# Designing a nanobody against an SRPBCC domain-containing protein from Aureivirga

Target sequence: MKHIKTEIIIDSSAEKIWNILMDFKTYSIWNPFIVKINGIKKEGKKLKVKVQFKNGRKMNIRPTITEYEERRKLRWLGSLGVKGVFDGEHYFCLEPIEKEKTKFIHGEKFTGILVATAGKTLESARHSFEEMNLALKEKCENNG

Starting nanobody, numbered sequentially like the target: EVQLVESGGGLVQAGGSLRLSCVASGITEQSIAKAWYRQPPGNERDWVATILFFGGAEADSVKGRFTVSRDNAKNTLYLQMNSLEPEDTATYYCWDDFDEIWGQGTLVTVSS

Predicted structure:
């Protein structure tokens, strides 16, 4: 198992950050990593997610939401092909520090037969998470 | 529309080899995951192999005998099947996780 965890401090309220995170229709405009996301925001429901890596490679997944807590957490589990080959548990978490200062935690736990051979892919994923984190910070702080 | 067309099936004696191909057309974005499944006569469709852009994995029942591979320039997915056994008799389908598209299938019959 491999675990990527990134975090960033955003000078904005958790509510505002969450509203932007849950506004799926605008992801194609601001998000350099998750370029499309659709679905019902409820535990047990499937999403359609398209991610783009720095090398231009795109990936379509249909994960299931495993945790949804308004203004605090979204977690999903997705598999490439059959479960057990390459599975990812992706999460967003908001931790308020002050009224207009929130820690955004963005991570993923990887499991499956091919995870051990995915080192370059996982390192690329870390960079992509960090790029999304910065884009979210800019979106929240500069325009509402 | 994505369309998947399998080929390479047929009748083969036990111990023999076949190479299946699946040609994809209509893809506007490269799929990351492609897979082979098989449906033995009168049975459910079973997973055989999955390939990602960085590697492939095969089901335990065929590991060491079957190898999945891909040629991205030709948009083609392959399944190399060696040391075939009568229980490998099935219709083999390719699958792409983009919109869960299936091919029409190609029949493999392994005689004893």
């Amino acid at each position: 198992m491999k675990h990527i965890k990134t975090e960033i401090i955003i000078d904005s309220s958790a509510e505002k950050i969450w509203n932007i995170l849950m506004d799926f229709k605008t992801y194609s405009i601001w998000n350099p990593f998750i370029v499309k996301i659709n679905g019902i925001k409820k535990e047990g429901k499937k999403l359609k997610v398209k991610v783009q890596f720095k090398n231009g490679r795109k990936m379509n997944i249909r994960p299931t939401i495993t945790e949804y807590e308004e203004r605090r957490k979204l977690r999903w589990l997705g598999s490439l092909g059959v479960k057990g080959v390459f599975d990812g548990e992706h999460y967003f978490c908001l931790e308020p520090i002050e009224k207009e200062k929130t820690k955004f935690i963005h991570g993923e736990k990887f499991t499956g037969i091919l995870v051990a051979t995915a080192g370059k892919t996982l390192e690329s994923a870390r960079h992509s998470f960090e790029e999304m984190n910065l884009a979210l910070k800019e979106k929240c702080e500069n325009n509402g | 529309e994505v369309q998947l067309v399998e080929s390479g099936g047929g009748l083969v004696q036990a111990g023999g080899s076949l190479r299946l191909s699946c040609v994809a057309s209509g893809i506007t974005e490269q799929s990351i995951a492609k897979a082979w499944y098989r449906q033995p006569p009168g049975n459910e469709r079973d997973w055989v192999a999955t390939i990602l852009f960085f590697g492939g994995a095969e089901a335990d029942s065929v590991k060491g005998r079957f190898t999945v591979s891909r040629d991205n320039a030709k948009n083609t997915l392959y399944l190399q099947m060696n040391s075939l056994e009568p229980e490998d008799t099935a219709t083999y389908y390719c699958w792409d996780d983009f919109d869960e598209i299936w091919g029409q299938g190609t029949l493999v019959t392994v005689s004893s």

All structures and binding effects here, however plausible, are computed predictions and not measurements.

## Step 1: I to V at position 32, F to W at 54, D to N at 97

This trio is predicted to bind better than the starting design and becomes the incumbent. In the binder's CDR2, F54 lies against target F86, L114, A118 and T121. The larger W54 covers much the same patch, reaches T117 and hydrogen bonds to the L114 backbone, which a phenyl ring cannot do.

In CDR3, D97 only grazes the target, whereas N97 hydrogen bonds to the backbone of target N60. In CDR1, the smaller V32 keeps target M59 but lets go of R57. The new hydrogen bonds plausibly help, though the credit cannot be divided.

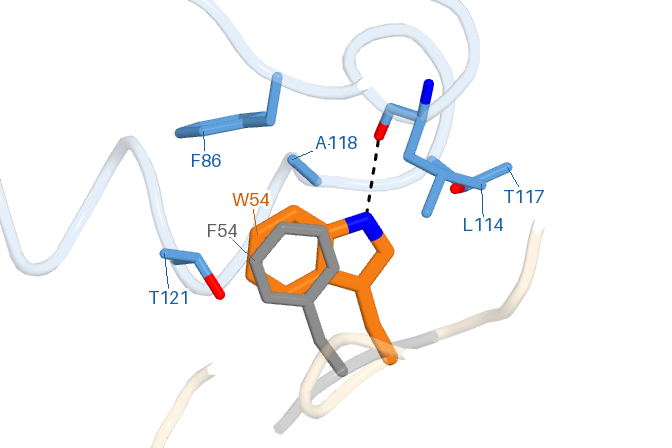
F to W at position 54 beside target F86, L114, T117, A118 and T121, with the old side chain gray, the new one orange and target residues blue. Only one of the repeated predictions is pictured each time, with dashes for its possible hydrogen bonds; only those that persist from model to model count as bonds in the text.

## Step 2: Q to D at position 30, W to S at 95

Computed against the incumbent, the outcome is negative for binding. Binder Q30 only brushes target R57, while D30 forms a salt bridge with K50. In CDR3, however, W95 rests on target G81, and S95 has no lasting contact. Glycine leaves the backbone exposed for a flat ring to cover, and losing that cover may cost more than the salt bridge returns.

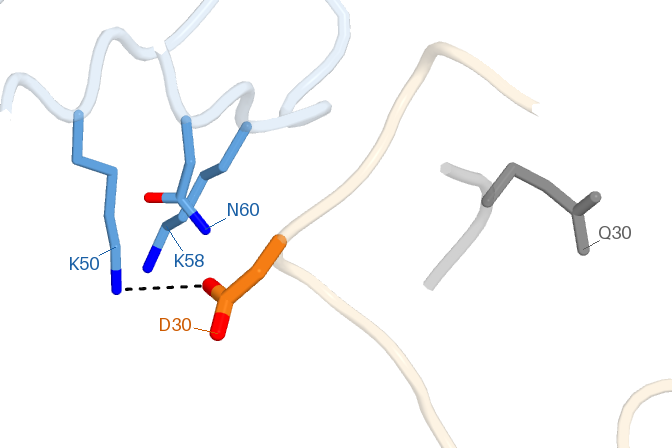
Q to D at position 30 with target K50, K58 and N60, the old binder laid onto the new pose.

## Step 3: T to D at position 50, L to M at 52, G to D at 55

After these substitutions, the binder is expected to show a large loss in affinity, and it cannot be placed reliably on the target. In the incumbent, T50 touches target V85, L52 sits among L80, F86 and L114, and G55 skims L114. Two carboxylates beside this greasy surface would be costly to strip of water, a likely cause, although M52 may contribute.

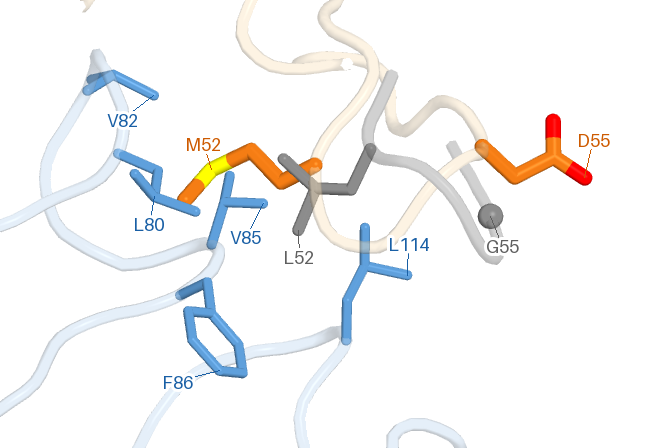
L to M at position 52 and G to D at 55 near target L80, V82, V85, F86 and L114, the variant laid onto the earlier design's pose.

## Step 4: S to T at position 31, L to F at 52, W to L at 54

In the model, these changes seem to hurt badly, leaving no trustworthy pose. Binder S31 has only a glancing contact with target R57, but L52 and W54 share the hydrophobic patch around target F86. Leucine at 54 lacks tryptophan's breadth and its hydrogen bond donor, and phenylalanine at 52 may fit poorly. Staying hydrophobic does not appear to be enough.

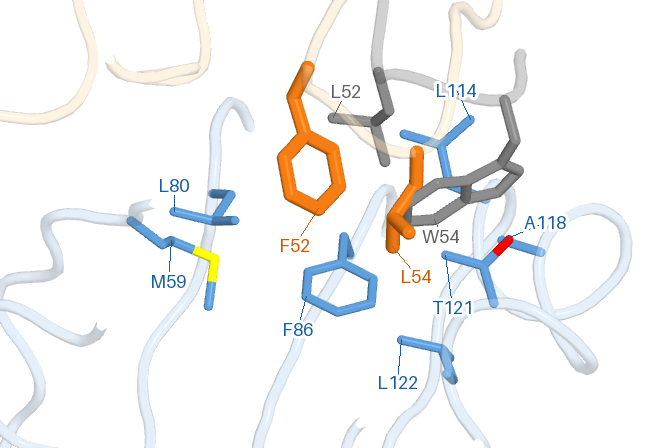
W to L at position 54 and L to F at 52 with target M59, L80, F86, L114, A118, T121 and L122.

## Step 5: E to D at position 29, W to F at 54

The prediction for this pair: a worse binder than the incumbent. Binder E29 lightly touches target G56, R57 and K58, and the shorter D29 falls out of contact. F54 still packs against target F86, L114, A118 and T121, but gives up T117 and the hydrogen bond to L114. This fits a preference for tryptophan without isolating it.

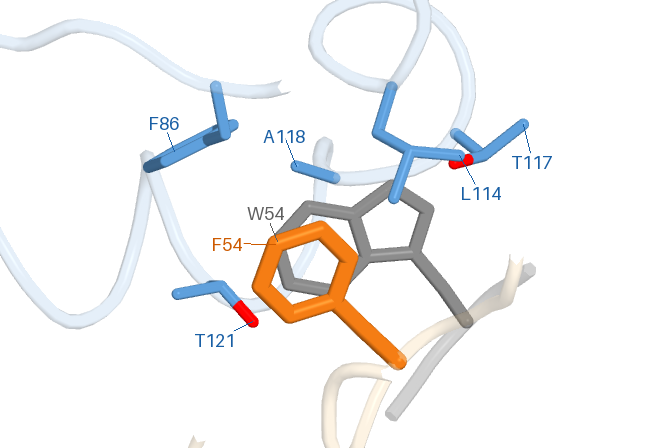
W to F at position 54 with target F86, L114, T117, A118 and T121.

## Step 6: A to W at position 33, T to I at 50, G to F at 56

This variant is predicted to be about equivalent to the incumbent, which stays. Binder A33 hardly reaches target L80, whereas W33 packs against L80 and G81. I50 moves from target V85 to G81 and V82, and F56 stays at the fringe of L114, as glycine did.

Binder Q30 and V32 gain backbone hydrogen bonds with target K58, but W47 loses target V85, A57 loses I113 and W95 loses G81. The extra bulk seems merely to exchange contacts.

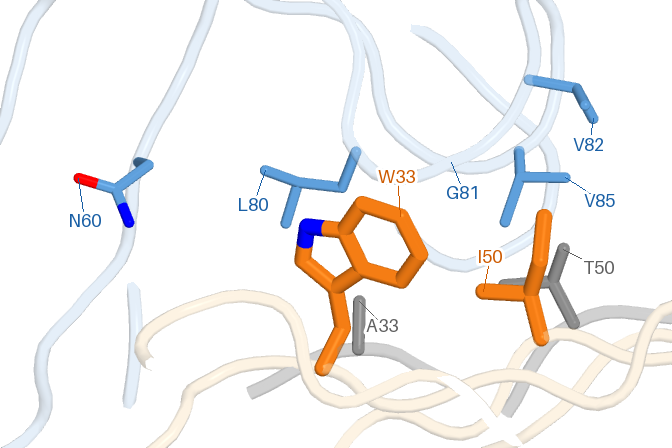
T to I at position 50 and A to W at 33 with target N60, L80, G81, V82 and V85.

## Step 7: E to D at position 29, G to V at 56, N to F at 97

Computed against the incumbent, the outcome is strongly negative for binding, with no dependable pose. Binder E29 and G56 touch the target only lightly, while N97 hydrogen bonds to the backbone of target N60. Phenylalanine adds bulk and has no side-chain group to make that bond, so it is a reasonable suspect among the three.

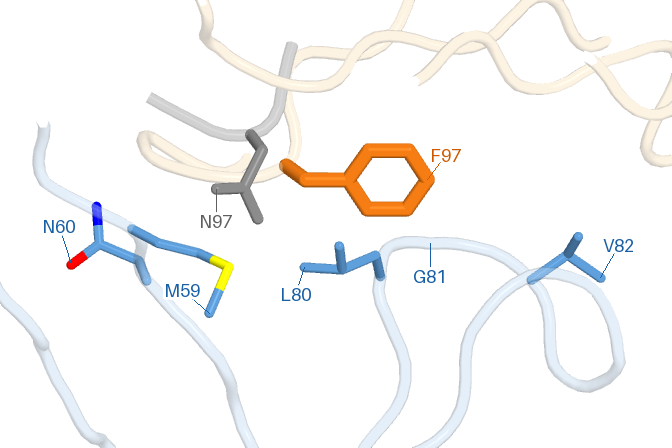
N to F at position 97 near target M59, N60, L80, G81 and V82, the variant laid onto the earlier design's pose.

## Step 8: S to E at position 31, W to L at 54

After this pair, the binder is expected to lose much of the incumbent's affinity, and its placement is uncertain. An acid at 31 might seem suited to nearby target R57, but L54 again removes the broad ring from target F86, T117, A118 and T121. Both variants with L54 also replace S31, so either position could be responsible.

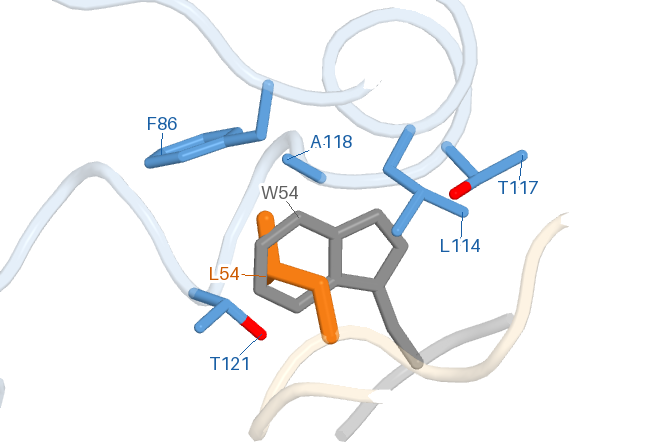
W to L at position 54 with target F86, L114, T117, A118 and T121.

## Step 9: V to W at position 32, L to F at 52, G to F at 55

These changes seem to hurt predicted binding severely. Locally they look productive: binder W32 extends from target M59 to F53, L80 and F86, and F55 reaches T117 and A118. Yet F52 loses the leucine's contact with target F86, and the whole pose shifts.

Framework Y37 gains contacts with the target, while binder W47, T50 and W54 lose target V82, V85 and F86, respectively. Three added rings probably push the nanobody out of its fit.

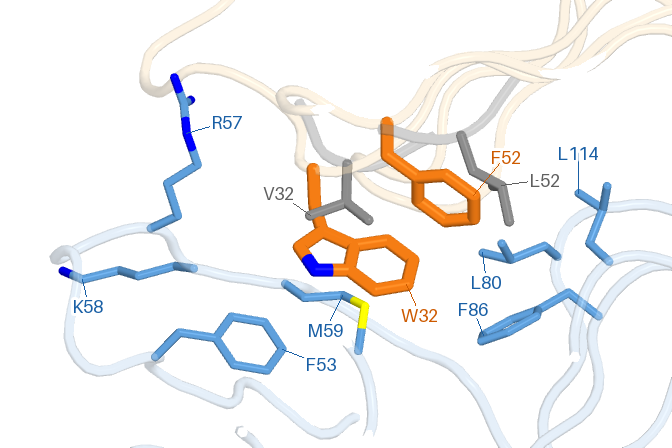
V to W at position 32 and L to F at 52 with target F53, R57, K58, M59, L80, F86 and L114.

## Step 10: F to D at position 53, G to S at 56

The prediction here: a better binder, and both substitutions join the incumbent. Binder F53 leans on target R57, whereas D53 forms a salt bridge with it. S56, like glycine, just skims target L114.

CDR1 also engages more closely: E29 pairs with target K50 and K58, and the S31 backbone hydrogen bonds to R57. Matching charges along this basic stretch is the likeliest explanation, though serine may play a part.

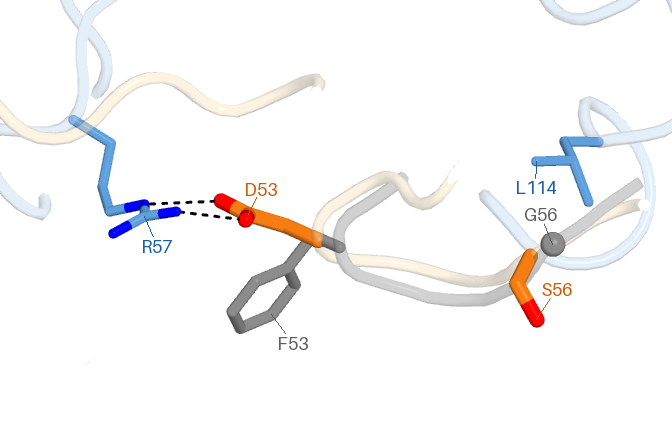
F to D at position 53 and G to S at 56 with target R57 and L114.

## Step 11: E to D at position 29, L to A at 52, W to F at 54

This trio is predicted to bind worse than the incumbent. Each side chain shrinks and loses contacts. Binder D29 drops the salt bridges to target K50 and K58. A52 leaves target F86 and only brushes L80 and L114, while F54 gives up L80 and the hydrogen bond to L114. A new contact between binder W47 and target I113 apparently cannot compensate.

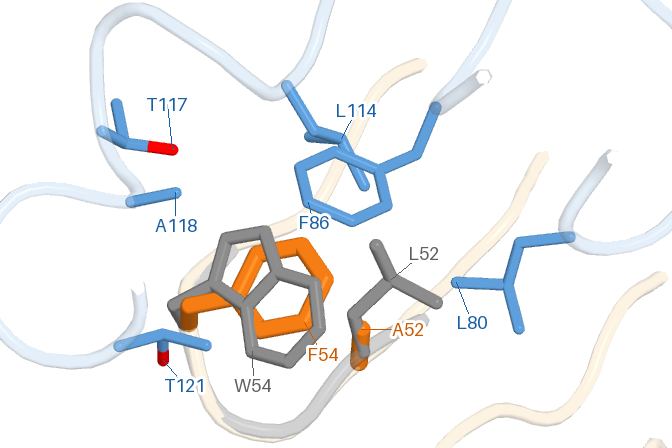
W to F at position 54 and L to A at 52 with target L80, F86, L114, T117, A118 and T121.

## Step 12: S to V at position 56, W to Q at 95

Computed against the incumbent, the outcome is negative for binding. Binder V56 remains as marginal to target L114 as serine was. Q95 loses tryptophan's contact with target G81, and binder A33 and N97 lose their packing on target L80 and N60. As in step 2, a polar replacement for W95 accompanies a setback, suggesting that the ring matters.

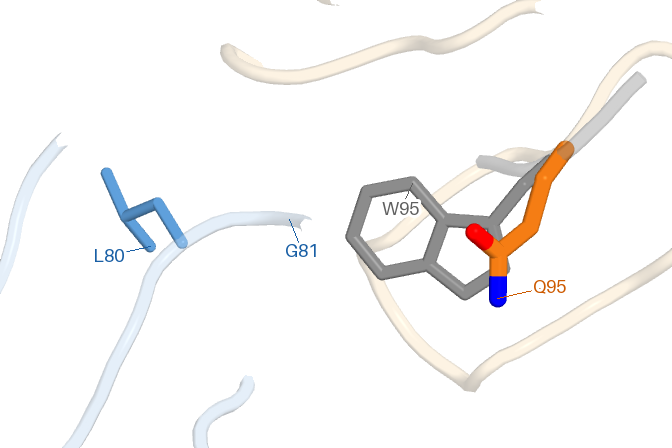
W to Q at position 95 with target L80 and G81.

## Step 13: S to P at position 31, D to Y at 53, S to G at 56

After these substitutions, the binder is expected to fall far below the incumbent in affinity. Binder P31 loses the backbone hydrogen bond to target R57, and Y53 replaces the salt bridge to R57 with simple packing. G56 still grazes target L114, while binder E29 parts from target K50. An aromatic at 53 and glycine at 56 were tolerated earlier, so proline's constraint on CDR1 may explain the size of the drop.

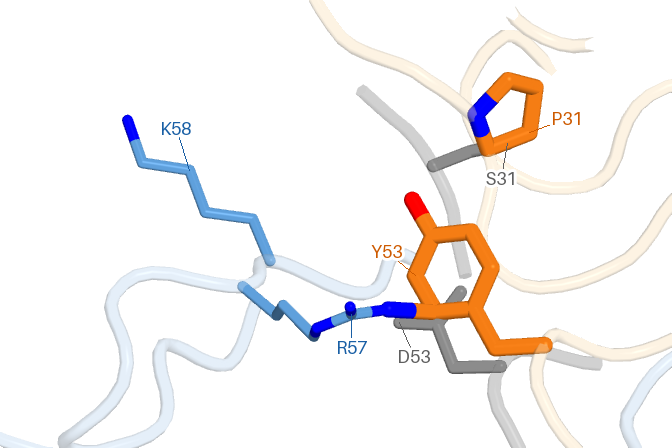
D to Y at position 53 and S to P at 31 with target R57 and K58.

## Step 14: E to Y at position 58, D to R at 99, E to D at 100

These changes seem to help predicted binding, and all three pass into the incumbent. Binder position 58 has no persistent contact before or after. R99 loses aspartate's faint contacts with target K48 and N60, and D100 keeps the salt bridge to R62 but no longer packs against it.

These contacts do not explain the gain, which may be indirect. Binder Q30 and V32 settle against target K58, and E29 trades its salt bridges for a backbone hydrogen bond to R57.

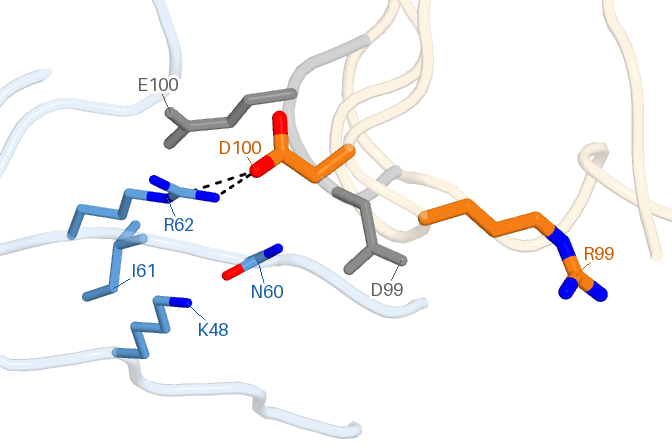
E to D at position 100 and D to R at 99 with target K48, N60, I61 and R62.

## Step 15: D to M at position 53, G to A at 55, D to R at 100

The prediction for this trio: a far worse binder, with no convincing pose. Binder D53 and D100 pair with target R57 and R62. Methionine cannot form the first salt bridge, and arginine would oppose like charges at the second. A55 also adds a methyl group near target L114, which may compound the damage.

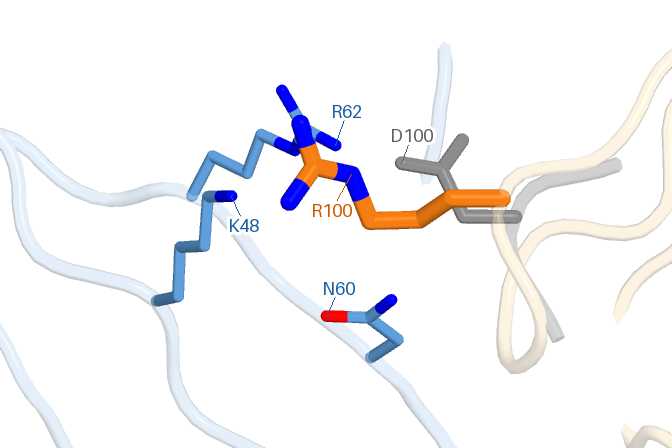
D to R at position 100 near target K48, N60 and R62, the variant laid onto the earlier design's pose.

## Step 16: S to G at position 31, S to L at 56, A to D at 57

This variant is predicted to bind far worse than the incumbent. Binder G31 keeps the backbone hydrogen bond to target R57, and L56 stays peripheral to L114. Binder A57 nestles against target V85, I113 and L114, whereas D57 loses L114 and holds a charge against the other two. That mismatch is a plausible cause, though glycine may also loosen CDR1.

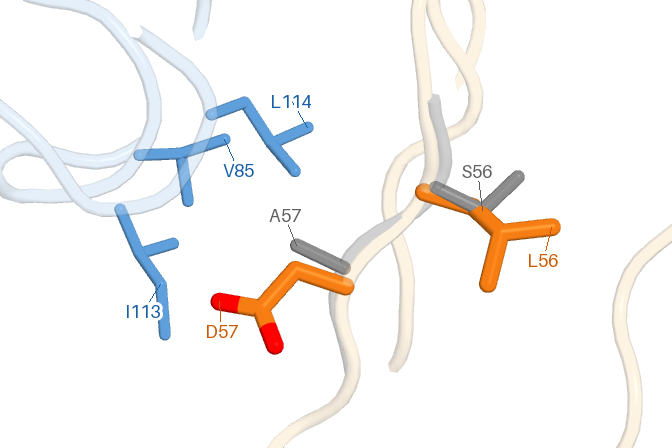
A to D at position 57 and S to L at 56 with target V85, I113 and L114.

## The final design and what the target favors

The best design is the incumbent from step 14, predicted to bind far better than the start through a confidently modelled interface. It carries V32, D53, W54, S56, Y58, N97, R99 and D100.

Final sequence: EVQLVESGGGLVQAGGSLRLSCVASGITEQSVAKAWYRQPPGNERDWVATILDWGSAYADSVKGRFTVSRDNAKNTLYLQMNSLEPEDTATYYCWDNFRDIWGQGTLVTVSS

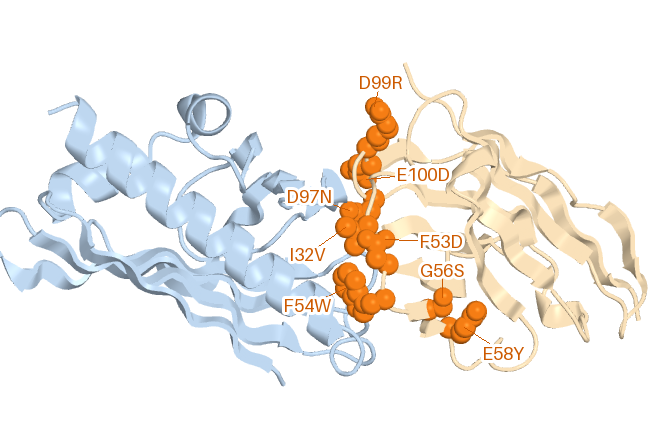
The whole final complex, with the target pale blue, the binder pale orange and side chains that differ from the start as orange spheres.

The predictions favor a well-fitted nonpolar center. Binder L52 and W54 cover target L80, F86 and L114, with tryptophan also reaching the helix at A118 and T121 and donating a backbone hydrogen bond to L114. Small A57 meets target V85, I113 and L114, framework W47 meets V82 and V85, and W95 covers G81.

Around that center, they favor acids at binder positions 53 and 100, facing target R57 and R62. Binder residues 29 to 32 make backbone hydrogen bonds with target R57 and K58, and N97 bonds to the N60 backbone. Position 56 makes little contact with any side chain tried.

The predictions argue against acids at binder positions 50, 55 and 57, a positive charge at 100, smaller residues at 54 or 95, and crowding the center with rings. Every variant that replaces S31, L52 or G55 also fares worse. Because substitutions always come in groups, these preferences remain inferences.